# Side-chain replacements in an antibody against a Rhizobium BON domain protein

The target was a BON domain-containing protein from an unclassified Rhizobium, possibly just one domain of it. The binder, an antibody Fv, sat mainly against a helix and the loops and strand nearby. Every structure and binding effect here was computed, and none was measured.

Target sequence: MVQLFQILTGHEDQCERGHSQSSMRAAIESALSADPDLDCTEITVTMLGQYAVLEGFAHSAGDIVRAMMIAEDVVGQGNVQSRMLRR

Starting antibody: VH: EVQLVESGGGLVQPGGSLRLSCAASGFTFSNYFMHWVRQAPGKGLEWVASIDGEGDGASYADSVKGRFTISADTSKNTAYLQMNSLRAEDTAVYYCARDEQDLGSTGPQSYGPGYWGQGTLVTVSS VL: DIQMTQSPSSLSASVGDRVTITCRASQSINDYLAWYQQKPGKAPKLLIYSATSLQSGVPSRFSGSRSGTDFTLTISSLQPEDFATYYCQQLKSATRIYTFGQGTKVEIK

Structure prediction before any mutation:
């Protein structure tokens, strides 16, 4: 059972296509937006406690790996999974 | 058996161009990152450029940005390094290498180049 | 950019000695670090991946460790075939940069 998730204040930006209600989700979305070479506009972040799932689309398989490593910096090693596809 | 064979090296004058090829066999090319790594005579290893096996996600060392272009042709299992505006400091043995990162993985991992070619010498001299 | 500071630049040791080589990353790279051995005229050989994992076919006298941004390659009992230059490389793909350390030349005394 994951620990109670602490909510952090998020930002609106390209990757936060709406309003974030999770501080951890918002932190991931902000970090993805901060990468100037990553198109994160079709990446969706879902939180299960401190476990993050990235879904949607990226431009390359390499960008999928990069997005996962960005999220890993927020939630910790071993707490990221991808269901993204290349488009 | 995994094999990487570089070709295209040679002698070129400053300001000239060369195109290096890395012919790969023995694995599913689209599943891996490919790297170019160079080593000037008597010097250490310098990472030059990387690309995924689908031909996307290219990245470059600052020393070569704007002059070198990495590419990949998945149908030929071949990575390329187009080198333009060559300088004397580009003189090196150029290795291609396969990163052991499996791009189909569901978690982030990086293993680094586990298979290397024999290298091809590029000499930039008047 | 991530800087990799490798030390020492060279060392002399005797067969049987314990040899330690270090790399320091200028920022966190998690476990995304590899160690390589290179002999003159040859391509590098991967020894350690993911900071601590021994590559297949590499003798167990080689080991890697991590403490924060400090990474260590250890040869527990140096053998004659271990005279080579050793490199670390950071491999955090999120940075899009894959920096090598400067290298450590290990020479027999």

Numbering is sequential along each chain. Antibody residues are marked heavy or light, and all others belong to the target.

## 1. Heavy Pro108 to Phe and light Asn30 to Thr

Heavy Pro108, in CDR-H3, rested on Met68 and Met69, while light Asn30, in CDR-L1, hydrogen-bonded to Glu72. Next to the starting design, the double mutant was predicted to bind worse and was dropped. It had no reliable pose, and either replacement could have been responsible.

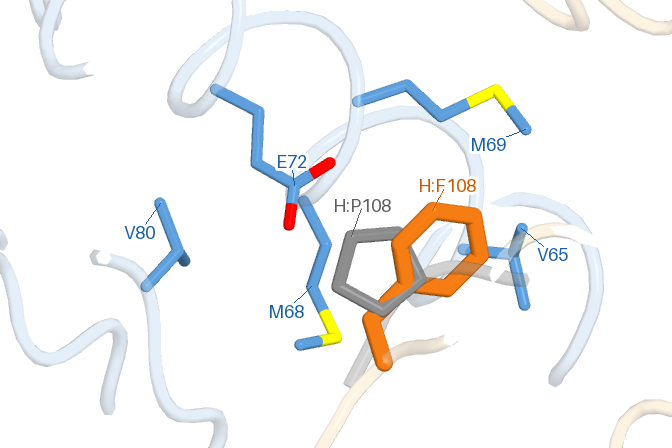
Heavy Pro108 to Phe near Met68 and Met69, with the old side chain gray, the new one orange and target residues blue. These views use one predicted model apiece and draw its polar contacts as dashes; some don't hold up in repeat predictions, and the text doesn't count them.

## 2. Heavy Thr106 to Ser and light Asp31 to Phe

Heavy Thr106 made a backbone-to-backbone hydrogen bond with Ser82, and light Asp31 hydrogen-bonded to Gln77. Predicted binding strength grew for this mutant, which became the current lead.

Heavy Ser106 only brushed the target, but light Phe31 packed against Glu72 and Gln77. The pose shifted, bringing heavy Phe33 onto Ala61 and Val65 and heavy Asp52 onto Ala61, while heavy Asp56, Gly57 and Pro108 let go of Ser60, Arg66 and Met68, respectively. Trading an acid for a ring beside Glu72 plausibly helped, though the replacements were not separated.

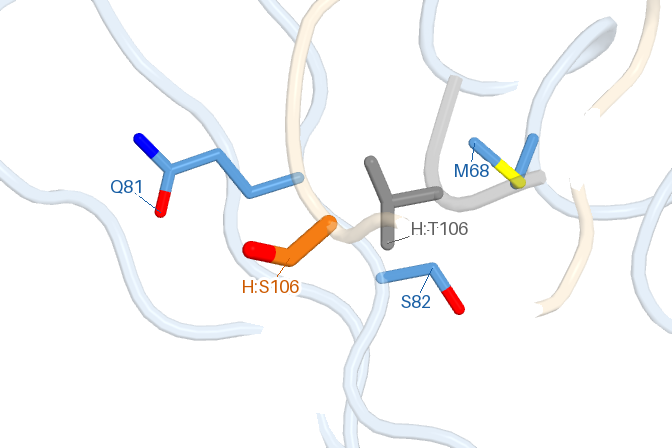
Heavy Thr106 to Ser, with Met68, Gln81 and Ser82.

## 3. Heavy Phe33 to Ile

Heavy Phe33, in CDR-H1, covered Ala61, Gly62 and Val65. With Ile there, the modelled complex was far less stable, so Phe stayed. No convincing pose emerged. Those small target residues probably offered a shallow surface that suited a flat ring better than a branched chain.

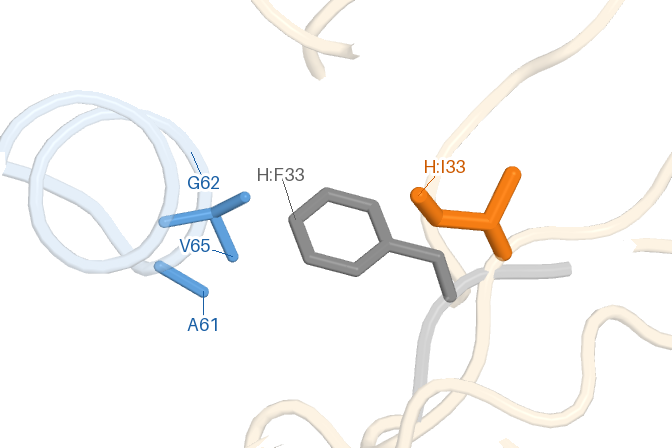
Heavy Phe33 to Ile, with Ala61, Gly62 and Val65.

## 4. Light Phe31 to Val

The ring of light Phe31 lay against Glu72 and Gln77. As a result of the replacement with Val, predicted affinity decreased, and the mutant was set aside. Its placement was uncertain, but Val may have been too short to span both side chains.

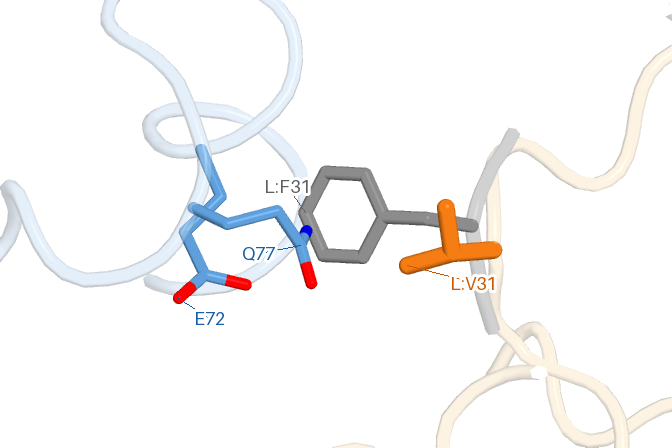
Light Phe31 to Val beside Glu72 and Gln77.

## 5. Light Phe31 to Thr

The same ring, packed on Glu72 and Gln77, was next exchanged for small, polar Thr. Once this was done, the antibody was expected to bind much more loosely, and Phe was retained. There was no dependable pose; a hydroxyl apparently could not make up for the lost packing surface.

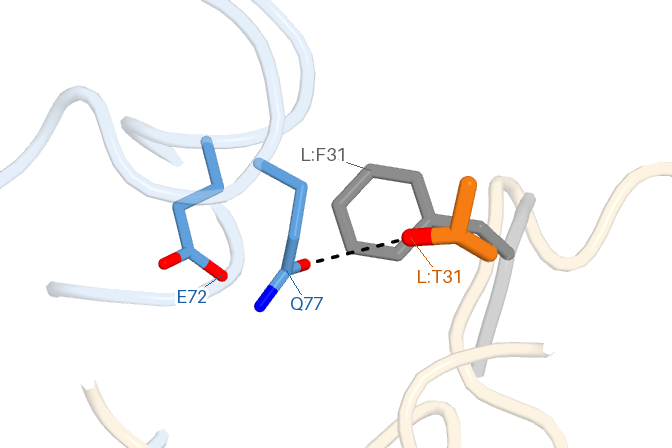
Light Phe31 to Thr beside Glu72 and Gln77.

## 6. Light Asn30 to Tyr

In the current lead, light Asn30 hydrogen-bonded to Asp73. Compared with that design, the Tyr mutant was predicted to bind far worse and was discarded. It found no settled pose. Tyr may have been too bulky, or unable to reproduce the amide's hydrogen bond.

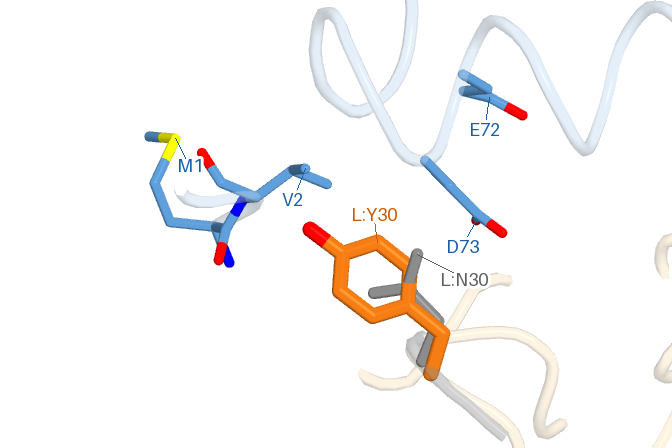
Light Asn30 to Tyr, overlaid on the earlier pose, with Met1, Val2, Glu72 and Asp73.

## 7. Heavy Gln101 to Phe

Heavy Gln101, in CDR-H3, packed on Val65. For the Phe mutant, the computed strength of binding rose, making it the current lead. The ring kept Val65 and also reached Met68. This nonpolar stretch of helix presumably preferred an aromatic partner to an amide, which is costly to bury without hydrogen bonds.

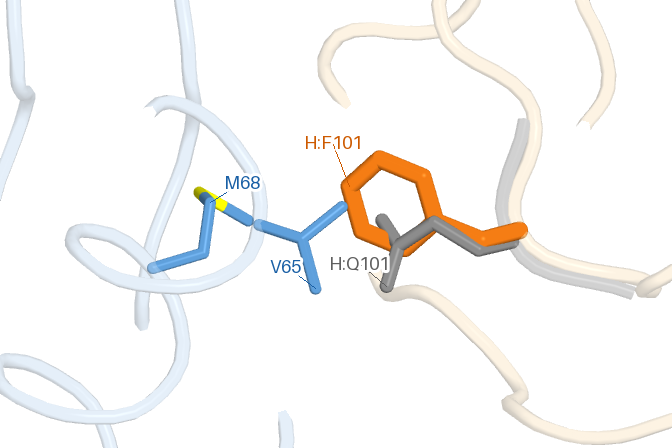
Heavy Gln101 to Phe, with Val65 and Met68.

## 8. Heavy Asp56 to Leu and light Ser53 to Pro

Heavy Asp56 formed a salt bridge with Arg86, and light Ser53 hydrogen-bonded to Gln77. With both replaced, the complex was predicted to be about as stable as before, and neither change was carried forward.

Heavy Leu56 packed on Ser60, while light Pro53 scarcely met Gln77. Heavy Asp52 gained a hydrogen bond to the Ala61 backbone, heavy Leu103 reached Arg86 and heavy Tyr111 reached Val65, but heavy Phe33 left Gly62. The gains may have offset the lost polar contacts.

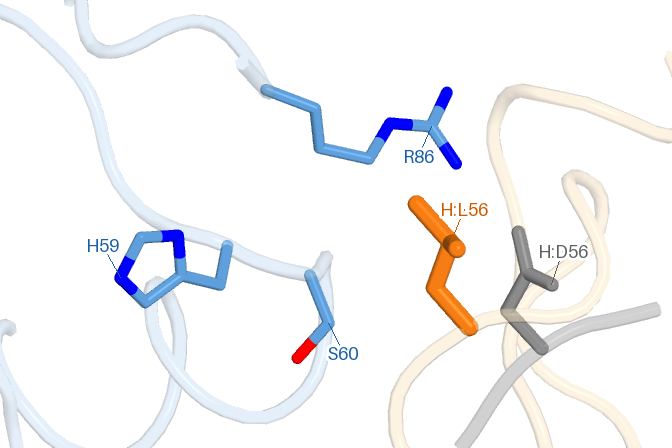
Heavy Asp56 to Leu, with His59, Ser60 and Arg86.

## 9. Light Phe31 to Trp

Light Phe31, still on Glu72 and Gln77, was enlarged to Trp. Modelled affinity fell as a result, and Phe remained. The indole packed on Glu72 and Asp73 and gave up Gln77, while heavy Tyr111 picked up Val65. Taken with Val and Thr, this suggested that the site needed a ring of about Phe's size.

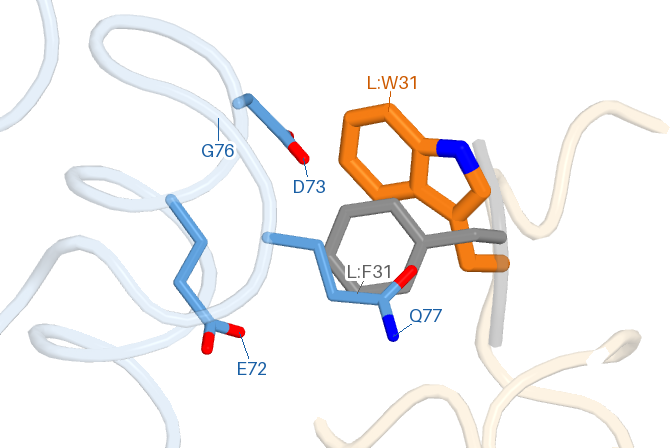
Light Phe31 to Trp, with Glu72, Asp73, Gly76 and Gln77.

## 10. Heavy Leu103 to Pro

Heavy Leu103 sat against Ala61 and Ile64. Once it became Pro, the antibody was predicted to hold the target far more loosely, so Leu was kept. The pose was unresolved. Pro has less nonpolar reach and constrains the backbone, and either could have upset CDR-H3.

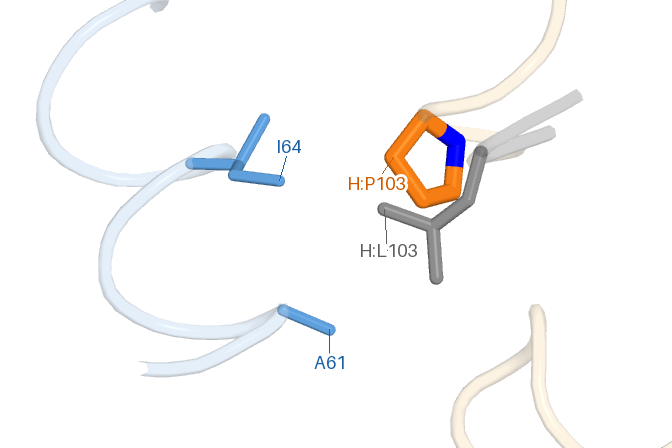
Heavy Leu103 to Pro, with Ala61 and Ile64.

## 11. Light Ser53 to Phe

Light Ser53, in CDR-L2, offered a hydrogen bond to Gln77. Beside the current lead, the Phe mutant bound far worse in the prediction and went no further. It could not be placed reliably. Since Pro had also lost this bond, with little net effect in its double mutant, bulk seemed the likelier problem.

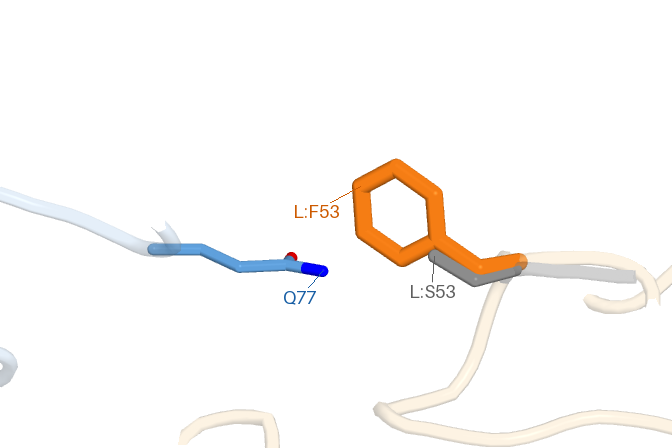
Light Ser53 to Phe, overlaid on the earlier pose, beside Gln77.

## 12. Light Tyr32 to Asp and light Arg96 to Thr

Light Tyr32 packed on Met69 and hydrogen-bonded to both its backbone and Glu72, whereas light Arg96 only grazed Gly62. Predicted binding strength shrank sharply for this mutant, and both original residues stayed. No credible pose was found. Removing the ring and putting an acid near Glu72 was a plausible cause, although a contribution from light Arg96 could not be excluded.

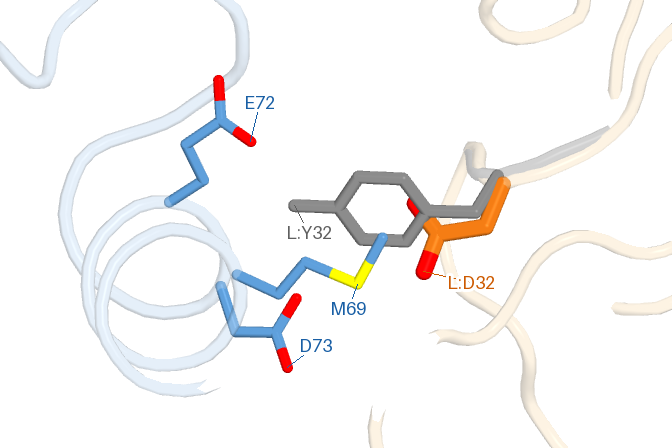
Light Tyr32 to Asp, overlaid on the earlier pose, with Met69, Glu72 and Asp73.

## 13. Light Thr52 to Asp

Light Thr52 had only glancing contact with Gln77. With Asp in its place, the complex was expected to be roughly as stable, and the current lead stood. Asp was just as marginal a partner for Gln77, so the position probably lay too far out to matter much.

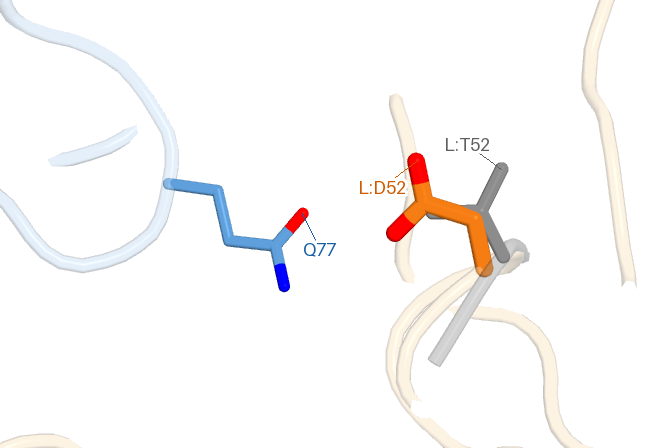
Light Thr52 to Asp beside Gln77.

## 14. Heavy Gly57 to Ser

Heavy Gly57, in CDR-H2, had no persistent contact with the target. With its replacement by Ser, predicted affinity increased greatly, and this mutant became the current lead.

Heavy Ser57 hydrogen-bonded to Ser60 and to the backbone of Ala61 and Gly62. Neighbouring heavy Asp56 also packed on Ser60 and bonded to the Ala61 backbone. Backbone NH groups in the first turn of a helix lack partners within it, so a small hydroxyl was probably well suited to capping them.

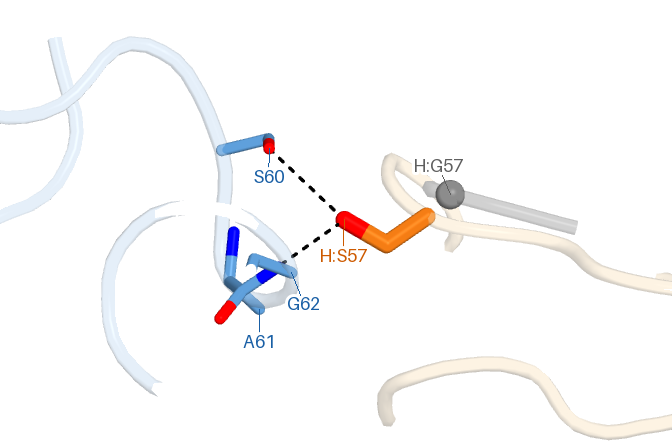
Heavy Gly57 to Ser, with Ser60, Ala61 and Gly62.

## 15. Heavy Asp52 to Gln and light Ser50 to Leu

Heavy Asp52 packed on Ala61 and formed a salt bridge with Arg86, while light Ser50 hardly reached Gln77. Once both were replaced, modelled binding became much looser, and the pair was rejected. No trustworthy pose remained. Losing the charge opposite Arg86 or crowding Gln77 could each have contributed.

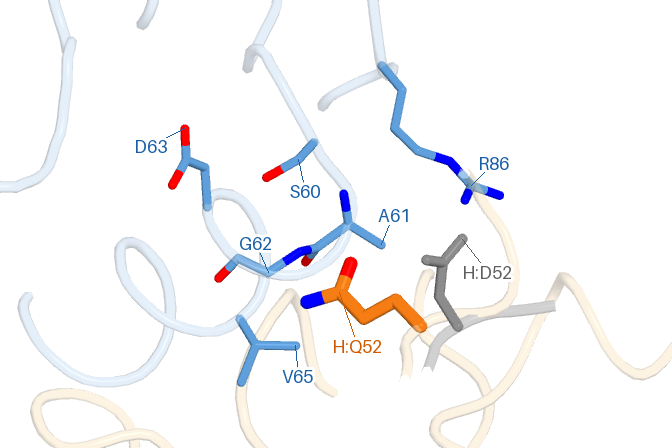
Heavy Asp52 to Gln, overlaid on the earlier pose, near Ser60, Ala61, Gly62 and Arg86.

## 16. Heavy Phe101 to Ala

Heavy Phe101 now lay across Ile64, Val65 and Met68. Next to the current lead, the Ala mutant was predicted to bind far worse, so Phe stayed. Ala made no lasting target contact. Heavy Ser106 gained a backbone hydrogen bond with Ser82 and heavy Gln109 packed on Met68, but these apparently could not replace the ring.

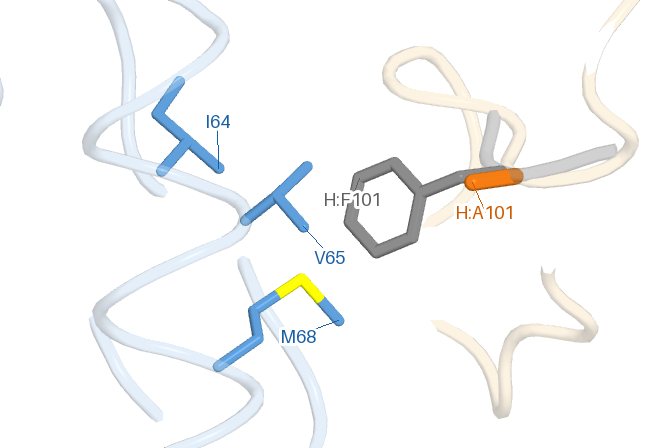
Heavy Phe101 to Ala, with Ile64, Val65 and Met68.

## The final design

The best design was mutant 14, which carried heavy Gly57 to Ser, Gln101 to Phe and Thr106 to Ser, plus light Asp31 to Phe. It was predicted to bind far better than the starting antibody, with a confidently modelled interface.

Final antibody: VH: EVQLVESGGGLVQPGGSLRLSCAASGFTFSNYFMHWVRQAPGKGLEWVASIDGEGDSASYADSVKGRFTISADTSKNTAYLQMNSLRAEDTAVYYCARDEFDLGSSGPQSYGPGYWGQGTLVTVSS VL: DIQMTQSPSSLSASVGDRVTITCRASQSINFYLAWYQQKPGKAPKLLIYSATSLQSGVPSRFSGSRSGTDFTLTISSLQPEDFATYYCQQLKSATRIYTFGQGTKVEIK

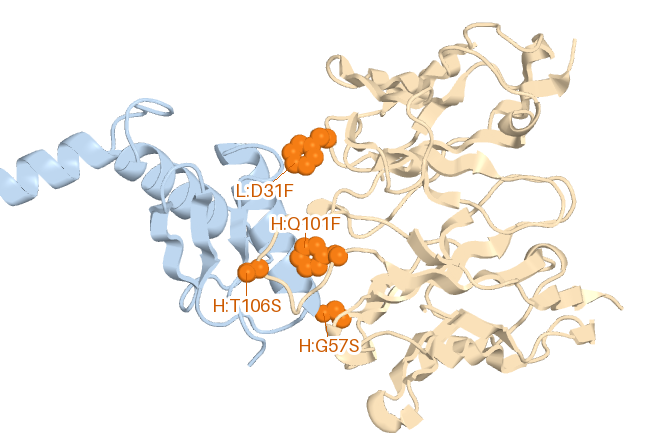
The final complex, with the target pale blue, the antibody pale orange and the replaced side chains as orange spheres.

## What the target wanted

The predictions favored nonpolar cover along the helix: Phe at heavy 33 over Ala61 and Val65, Phe at heavy 101 over Ile64, Val65 and Met68, and Leu at heavy 103 against Ala61 and Ile64. Farther along, they favored Phe at light 31 between Glu72 and Gln77. Light Tyr32 and heavy Tyr111 each combined packing on Met69 with a hydrogen bond to Glu72, though neither was tested alone.

At the ends of the helix, the models favored compact polar side chains: Ser at heavy 57 for Ser60 and the adjoining backbone, and Asn at light 30 for Asp73. Heavy Asp52, Glu54 and Asp56 paired with Arg86, although the bridge from heavy Asp56 appeared replaceable.

The changes to avoid, by these predictions, were smaller side chains at heavy 33, heavy 101 or light 31, Trp at light 31, Pro at heavy 103, and large rings at light 30 or 53.